Client: What is the target?

Consultant: A nuclear transport factor 2 family protein from an unclassified Saccharopolyspora, possibly just one domain of it. The site lies mostly on strands, with adjoining loops and a little helix.

Client: Here is the target: MTDSAQQQIQDVLNAYARACDTRDFDKLAQLVTDDVEIEREDGVHRGKEAFLRVYHQLLGDPEVWSKHLIVNVDVRVDGDSAEVASYFQAPMDKDGQGTIVFGEYADRFRRIDGRWWLSRKGIRIQRIFRADVLR
And the starting nanobody: DVQLVESGGGVVQPGGSLRLSCVASGYSILDAPHGWYRQAPGKEREKVAHINFIGTTHYADSAKGRFTISRDESKNTVYLQMNSLRPEDTAAYYCRANNFITRKPYWGQGTLVTVSS

Predicted structure:
């Protein structure tokens, strides 16, 4: 039984989100192509080493609690490529400094040897809300 | 209008300390990440320190253990404390705020730091 491209891509997105929240950079590296790109507000970062460096900088603080939630996933497959659009939100807390980030991902995936890999992560933050953290 | 104004630069001997200030107006410093960058003559501008909107910090290898980025909400100010200064720290230092929503960076005018004996 073979999972559909949509299901395999969803599994990668779920693994990505969990890896971010648990700071599992080894797992994050296992989800992406060697030539992966990440586009953020400061431009495009190219290659797996640069990709992981962005995530070390964003997520390396173990005092930050977060949950990355990826929803409304729209997958468009074209052969061994896929364009994947989604909404995301990420509530975060550090020392009672609560925020909720809302935005969209514009991602690209490639199929290599029957497996789908993230090849480009496009991040567009659209709203950030401050929140009281109840303890 | 968004504005960043740096101050606190000057001439200092090796081993000395300086504290740079970046006063922001037109927004709350809690609403954006900030960084300190520097550019020595003939060199490309490089990031030395960063603080994101939730308070997580990151430093270039050349700055780790010597420089500290911080912020004070009540004064709407971002600081760079520079200790154990070396001649290679000589540069113009710039504050940058990054608006995640508009993707428009804002830069200050810069403040000059000279480390010489």
């Amino acid at each position: 039984m073979t999972d559909s491209a949509q299901q395999q891509i969803q599994d990668v997105l779920n693994a990505y989100a969990r890896a971010c929240d648990t700071r599992d950079f080894d797992k994050l590296a296992q989800l992406v192509t060697d030539d992966v790109e990440i586009e953020r507000e400061d431009g495009v970062h190219r290659g797996k080493e640069a990709f992981l460096r962005v995530y070390h900088q964003l997520l390396g603080d173990p005092e930050v609690w977060s949950k990355h939630l990826i929803v409304n996933v729209d997958v468009r497959v074209d052969g061994d490529s896929a364009e994947v659009a989604s909404y995301f939100q990420a509530p975060m807390d550090k020392d009672g400094q609560g925020t909720i980030v809302f935005g969209e991902y514009a991602d690209r995936f490639r199929r290599i040897d029957g497996r789908w890999w993230l090849s480009r992560k496009g991040i567009r933050i659209q709203r950030i809300f401050r929140a009281d953290v109840l303890r | 209008d968004v504005q960043l104004v740096e101050s606190g630069g000057g001439v200092v001997q090796p081993g000395g300390s300086l504290r740079l200030s970046c006063v922001a107006s037109g927004y709350s410093i809690l609403d954006a990440p900030h960084g300190w960058y520097r550019q020595a003559p003939g060199k490309e501008r490089e990031k030395v320190a960063h603080i994101n909107f939730i308070g997580t910090t990151h430093y270039a290898d050349s700055a780790k253990g010597r420089f500290t980025i911080s912020r004070d909400e009540s004064k709407n100010t971002v600081y760079l404390q520079m200790n154990s200064l070396r001649p290679e720290d000589t540069a113009a230092y710039y504050c940058r705020a990054n608006n995640f929503i508009t993707r428009k960076p804002y830069w200050g005018q810069g403040t000059l730091v000279t480390v010489s004996s």

Consultant: Numbering runs sequentially along each chain, not by an antibody scheme. The structures and binding outcomes are all predictions, with no measured affinities behind them. Each mutant is compared with the baseline, the best design so far.

Client: What happens with F100S and R103K in CDR3?

Consultant: The starting nanobody has no reliable pose, so neither old residue has known partners. This mutant is predicted to bind more weakly. It cannot be placed reliably either, and neither substitution can be singled out.

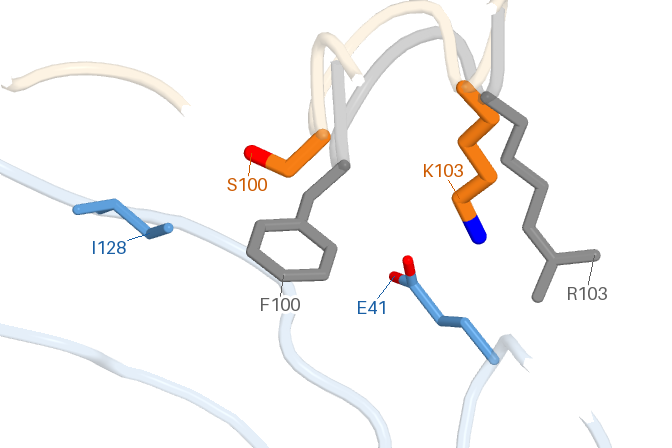
F100S and R103K near target E41 and I128, with the old binder overlaid on the new pose, old side chains gray, new ones orange and target residues blue. In every panel, a dashed line is a polar contact in that particular model; only those that persist from model to model count as bonds in the text.

Client: And R103Y on its own?

Consultant: The arginine's partners are still unknown. Tyrosine comes out behind in the prediction. It removes a positive charge, but the pose remains too uncertain to say why that might matter.

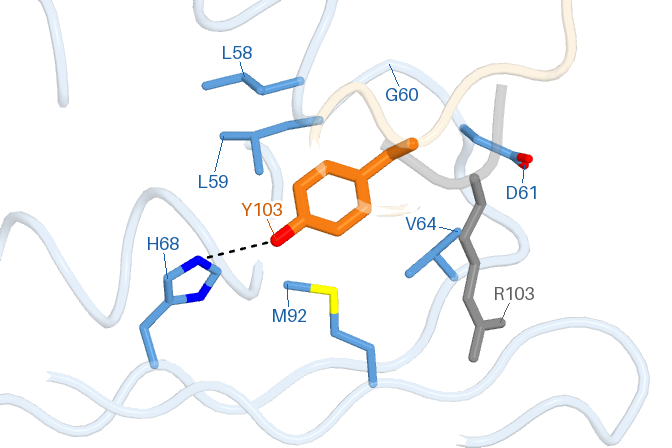
R103Y near target L58, D61, V64 and M92, with the old binder overlaid on the new pose.

Client: What about G55Y in CDR2?

Consultant: No contacts can be assigned to the glycine. The substitution is predicted to diminish binding, again without a dependable pose. Glycine permits backbone turns that tyrosine resists, though that explanation is a guess.

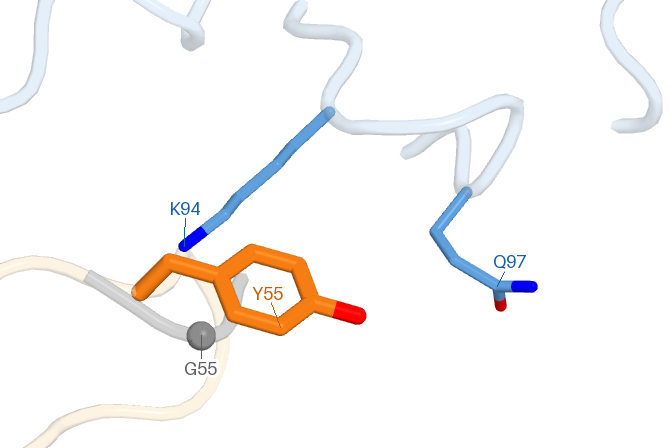
G55Y with target K94 and Q97.

Client: How does N98T in CDR3 fare?

Consultant: N98 likewise has no established partners. Predicted binding is about unchanged by this exchange of small polar residues, and the pose stays unresolved. The starting design remains the baseline.

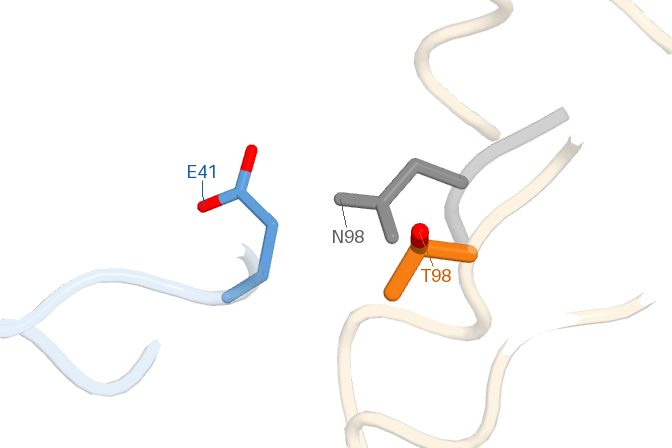
N98T with target E41.

Client: And T56V in CDR2?

Consultant: The threonine has no trustworthy contacts either. Valine is predicted to strengthen binding, and this mutant becomes the baseline. A credible pose emerges, with V56 against target D61 and K94. Replacing a hydroxyl with a methyl keeps the shape and may suit the carbon portions of those charged side chains.

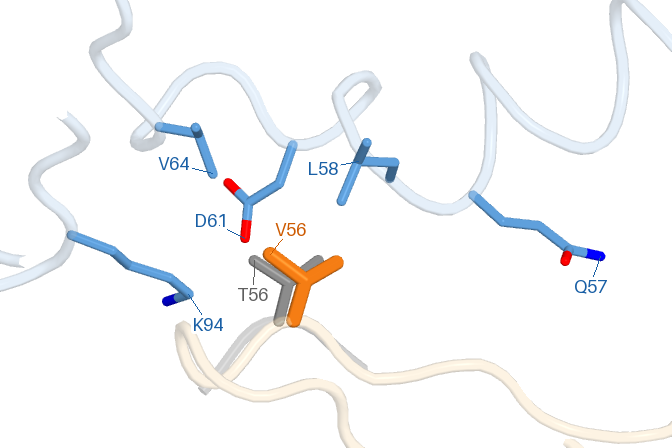
T56V with target Q57, L58, D61, V64 and K94.

Client: What if N98I and F100Y are added in CDR3?

Consultant: N98 rests against target E41, and F100 against target E41, I125 and I128. The pair is favored by the calculation, so both carry forward. I98 reaches target D42 as well as E41, while Y100 keeps the ring's partners. Broader packing may help, but the credit cannot be divided.

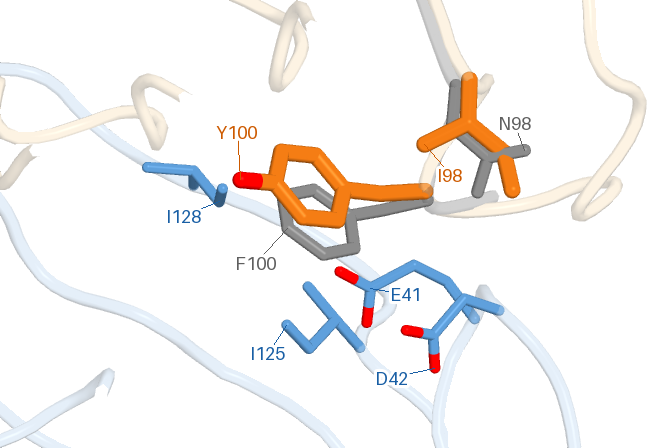
N98I and F100Y with target E41, D42, I125 and I128.

Client: How about S28P with L30I in CDR1?

Consultant: S28 makes no lasting contact, and L30 leans on target R130. The prediction is roughly level, so the baseline stands. P28 also stays clear of the target and I30 still meets R130, although binder I54 loses target T99. Preserving the local contacts probably explains the small effect.

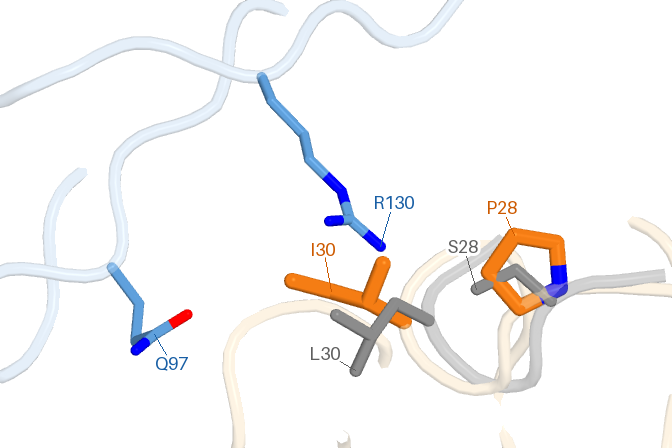
S28P and L30I with target Q97 and R130.

Client: And L30N in CDR1 with V56I in CDR2?

Consultant: In this baseline, L30 touches target R130 and V56 touches target D61. The mutant is predicted to bind more weakly. N30 makes a backbone hydrogen bond to R130, and I56 moves to target V64. Meanwhile, binder I54 loses V64 and binder R103 loses its packing on target E39. The larger isoleucine may displace its neighbor, but either substitution could be responsible.

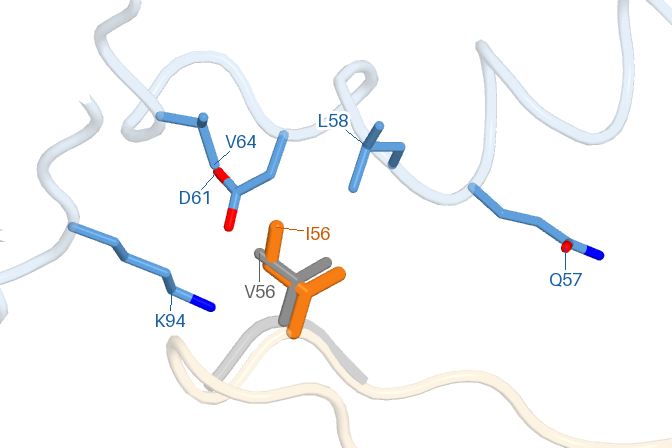
V56I with target Q57, L58, D61, V64 and K94.

Client: What does I54V do in CDR2?

Consultant: I54 sits against target V64, M92 and T99. Shortening it is disfavored by the calculation. V54 keeps M92 and T99 but misses V64, while binder G55 gains a backbone hydrogen bond to target K94. Valine probably fills this largely nonpolar patch less well.

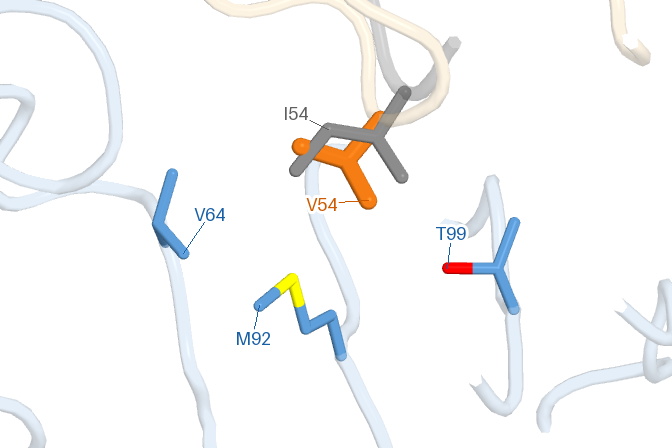
I54V with target V64, M92 and T99.

Client: And P33V in CDR1?

Consultant: The proline only grazes target E41. Valine is predicted to boost binding and joins the baseline. V33 settles against E41, while binder I54 trades target V64 for K94, so V64 itself seems dispensable. Better packing along the glutamate, or a less constrained backbone, could account for the gain.

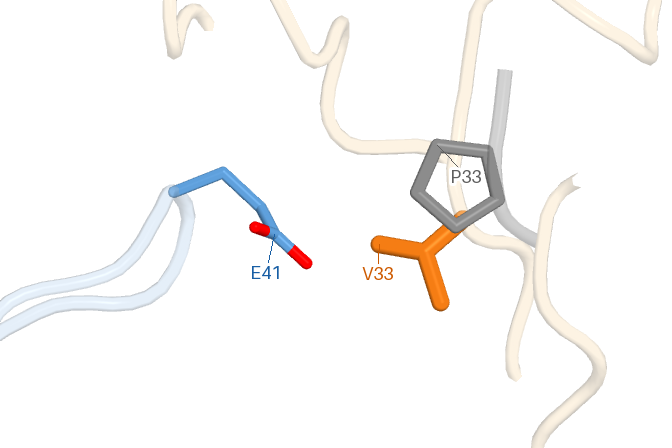
P33V with target E41.

Client: What about D31L in CDR1 with H58N in CDR2?

Consultant: D31 has no consistent partner, and H58 lies against target Q57. Together the substitutions come out ahead in the prediction, and both are kept. L31 meets target I128, and N58 adds a hydrogen bond to the backbone of Q57 while still packing there. Binder I101 gains target I125 as binder F53 leaves I128. Both the hydrophobic contact and the hydrogen bond are plausible contributors, and neither is isolated.

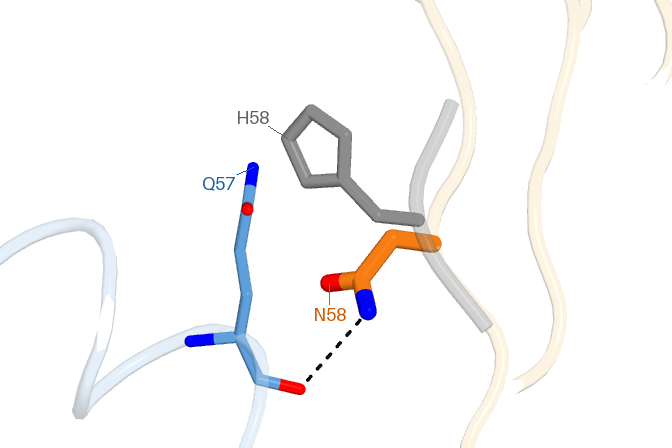
H58N with target Q57.

Client: How does L31F compare?

Consultant: The leucine nestles against target I128. Phenylalanine is predicted to weaken binding, so leucine stays. F31 touches the same residue, and the contacts do not explain the difference. Perhaps a rigid ring fits less comfortably.

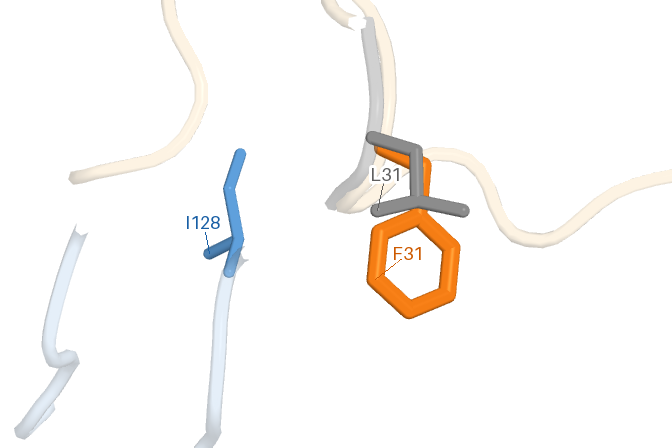
L31F with target I128.

Client: And I54W in CDR2 with Y100R in CDR3?

Consultant: I54 now contacts target M92, D93, K94 and T99, while Y100 contacts target E41, I125 and I128. This mutant is predicted to bind far more weakly, and no reliable pose survives. Tryptophan may be too bulky for its patch, and arginine may be ill suited to the isoleucines. Either or both could be the cause.

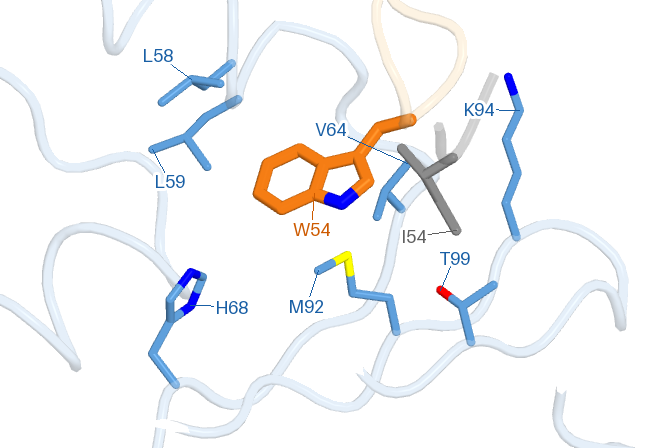
I54W with target L58, V64, M92, K94 and T99.

Client: What about combining L31F and R103Y?

Consultant: L31 touches target I128. R103 lies against target E39, E41 and R124, forming a salt bridge with E39 and a hydrogen bond to the backbone of target I123, despite the nearby positive charge of R124. The combination falls far behind in the prediction. F31 keeps I128. Y103 keeps the hydrogen bond and packs against target R40 and E41, but the salt bridge is gone, and binder I98 loses target D42. Since L31F alone costs less, R103Y probably adds to the damage by removing that charge pairing.

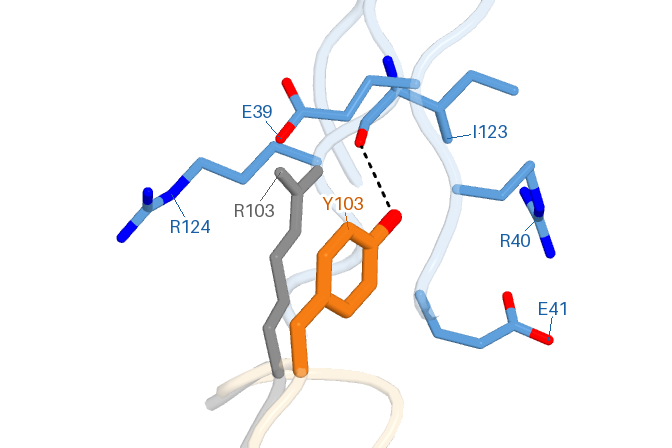
R103Y with target E39, R40, E41, I123 and R124.

Client: And L30I by itself?

Consultant: In this baseline, L30 just brushes target I128 and R130. Predicted binding hardly moves, and the substitution is not kept. I30 rests on R130, while binder R71 comes near that same positive residue. Packing and repulsion may offset each other, or both may be minor.

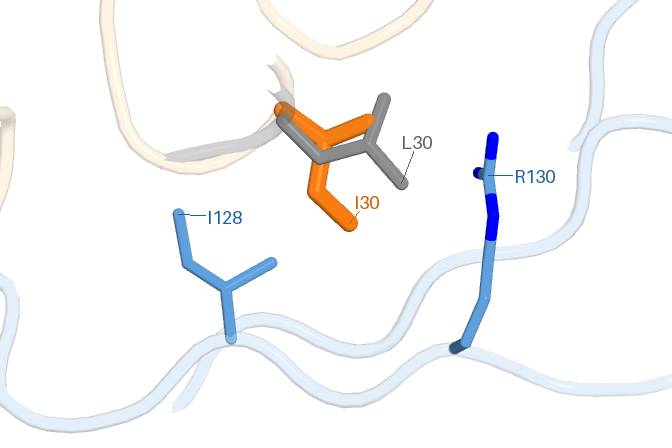
L30I with target I128 and R130.

Client: What does R103P do?

Consultant: The arginine holds the salt bridge to target E39, the hydrogen bond to target I123, and packing that extends to target E41 and R124. Proline is strongly disfavored by the calculation, and the pose becomes unreliable. It lacks the charge, cannot donate a hydrogen bond and restricts the backbone, any of which could unsettle CDR3.

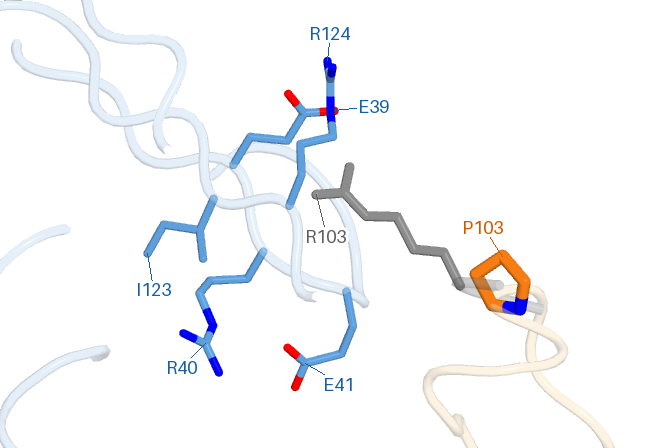
R103P overlaid on the earlier design's pose, with target E39, R40, E41, I123 and R124.

Client: Which design is best overall?

Consultant: The one carrying D31L, P33V, T56V, H58N, N98I and F100Y. It is predicted to bind far more tightly than the start, with a confidently modelled interface.

Its sequence is: DVQLVESGGGVVQPGGSLRLSCVASGYSILLAVHGWYRQAPGKEREKVAHINFIGVTNYADSAKGRFTISRDESKNTVYLQMNSLRPEDTAAYYCRAINYITRKPYWGQGTLVTVSS

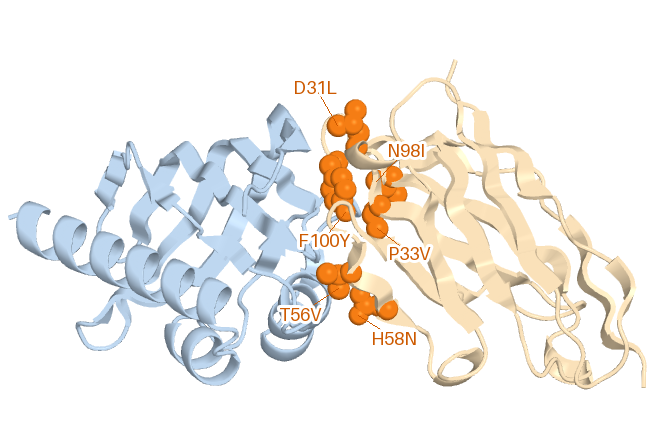
The whole final complex, with the target pale blue, the binder pale orange and side chains that differ from the start as orange spheres.

Client: So what does this target want from a binder?

Consultant: The predictions favor well-fitted nonpolar side chains supported by polar anchors. In CDR2, binder F53 and I54 cover target M92 and T99, with F53 also reaching target V101. Compact V56 sits against target D61 and K94, and N58 hydrogen bonds to the backbone of target Q57. Binder L31, Y100 and I101 cover the strand bearing target I125 and I128, while binder V33, I98 and Y100 gather around target E41. Binder R103 pairs with target E39, and framework E73 with target R130. Support for L31, N58, I98 and Y100 over the starting residues comes from paired substitutions.

On the binder, the predictions favor keeping arginine at 103, where every replacement appears in a mutant that falls behind. They argue against shortening I54, putting phenylalanine at 31 and, less certainly, putting tyrosine at 55. Tryptophan at 54, isoleucine at 56, asparagine at 30, and serine or arginine at 100 are suspect, though each appears only alongside another substitution. Leucine and isoleucine at 30 are about equal in the calculation.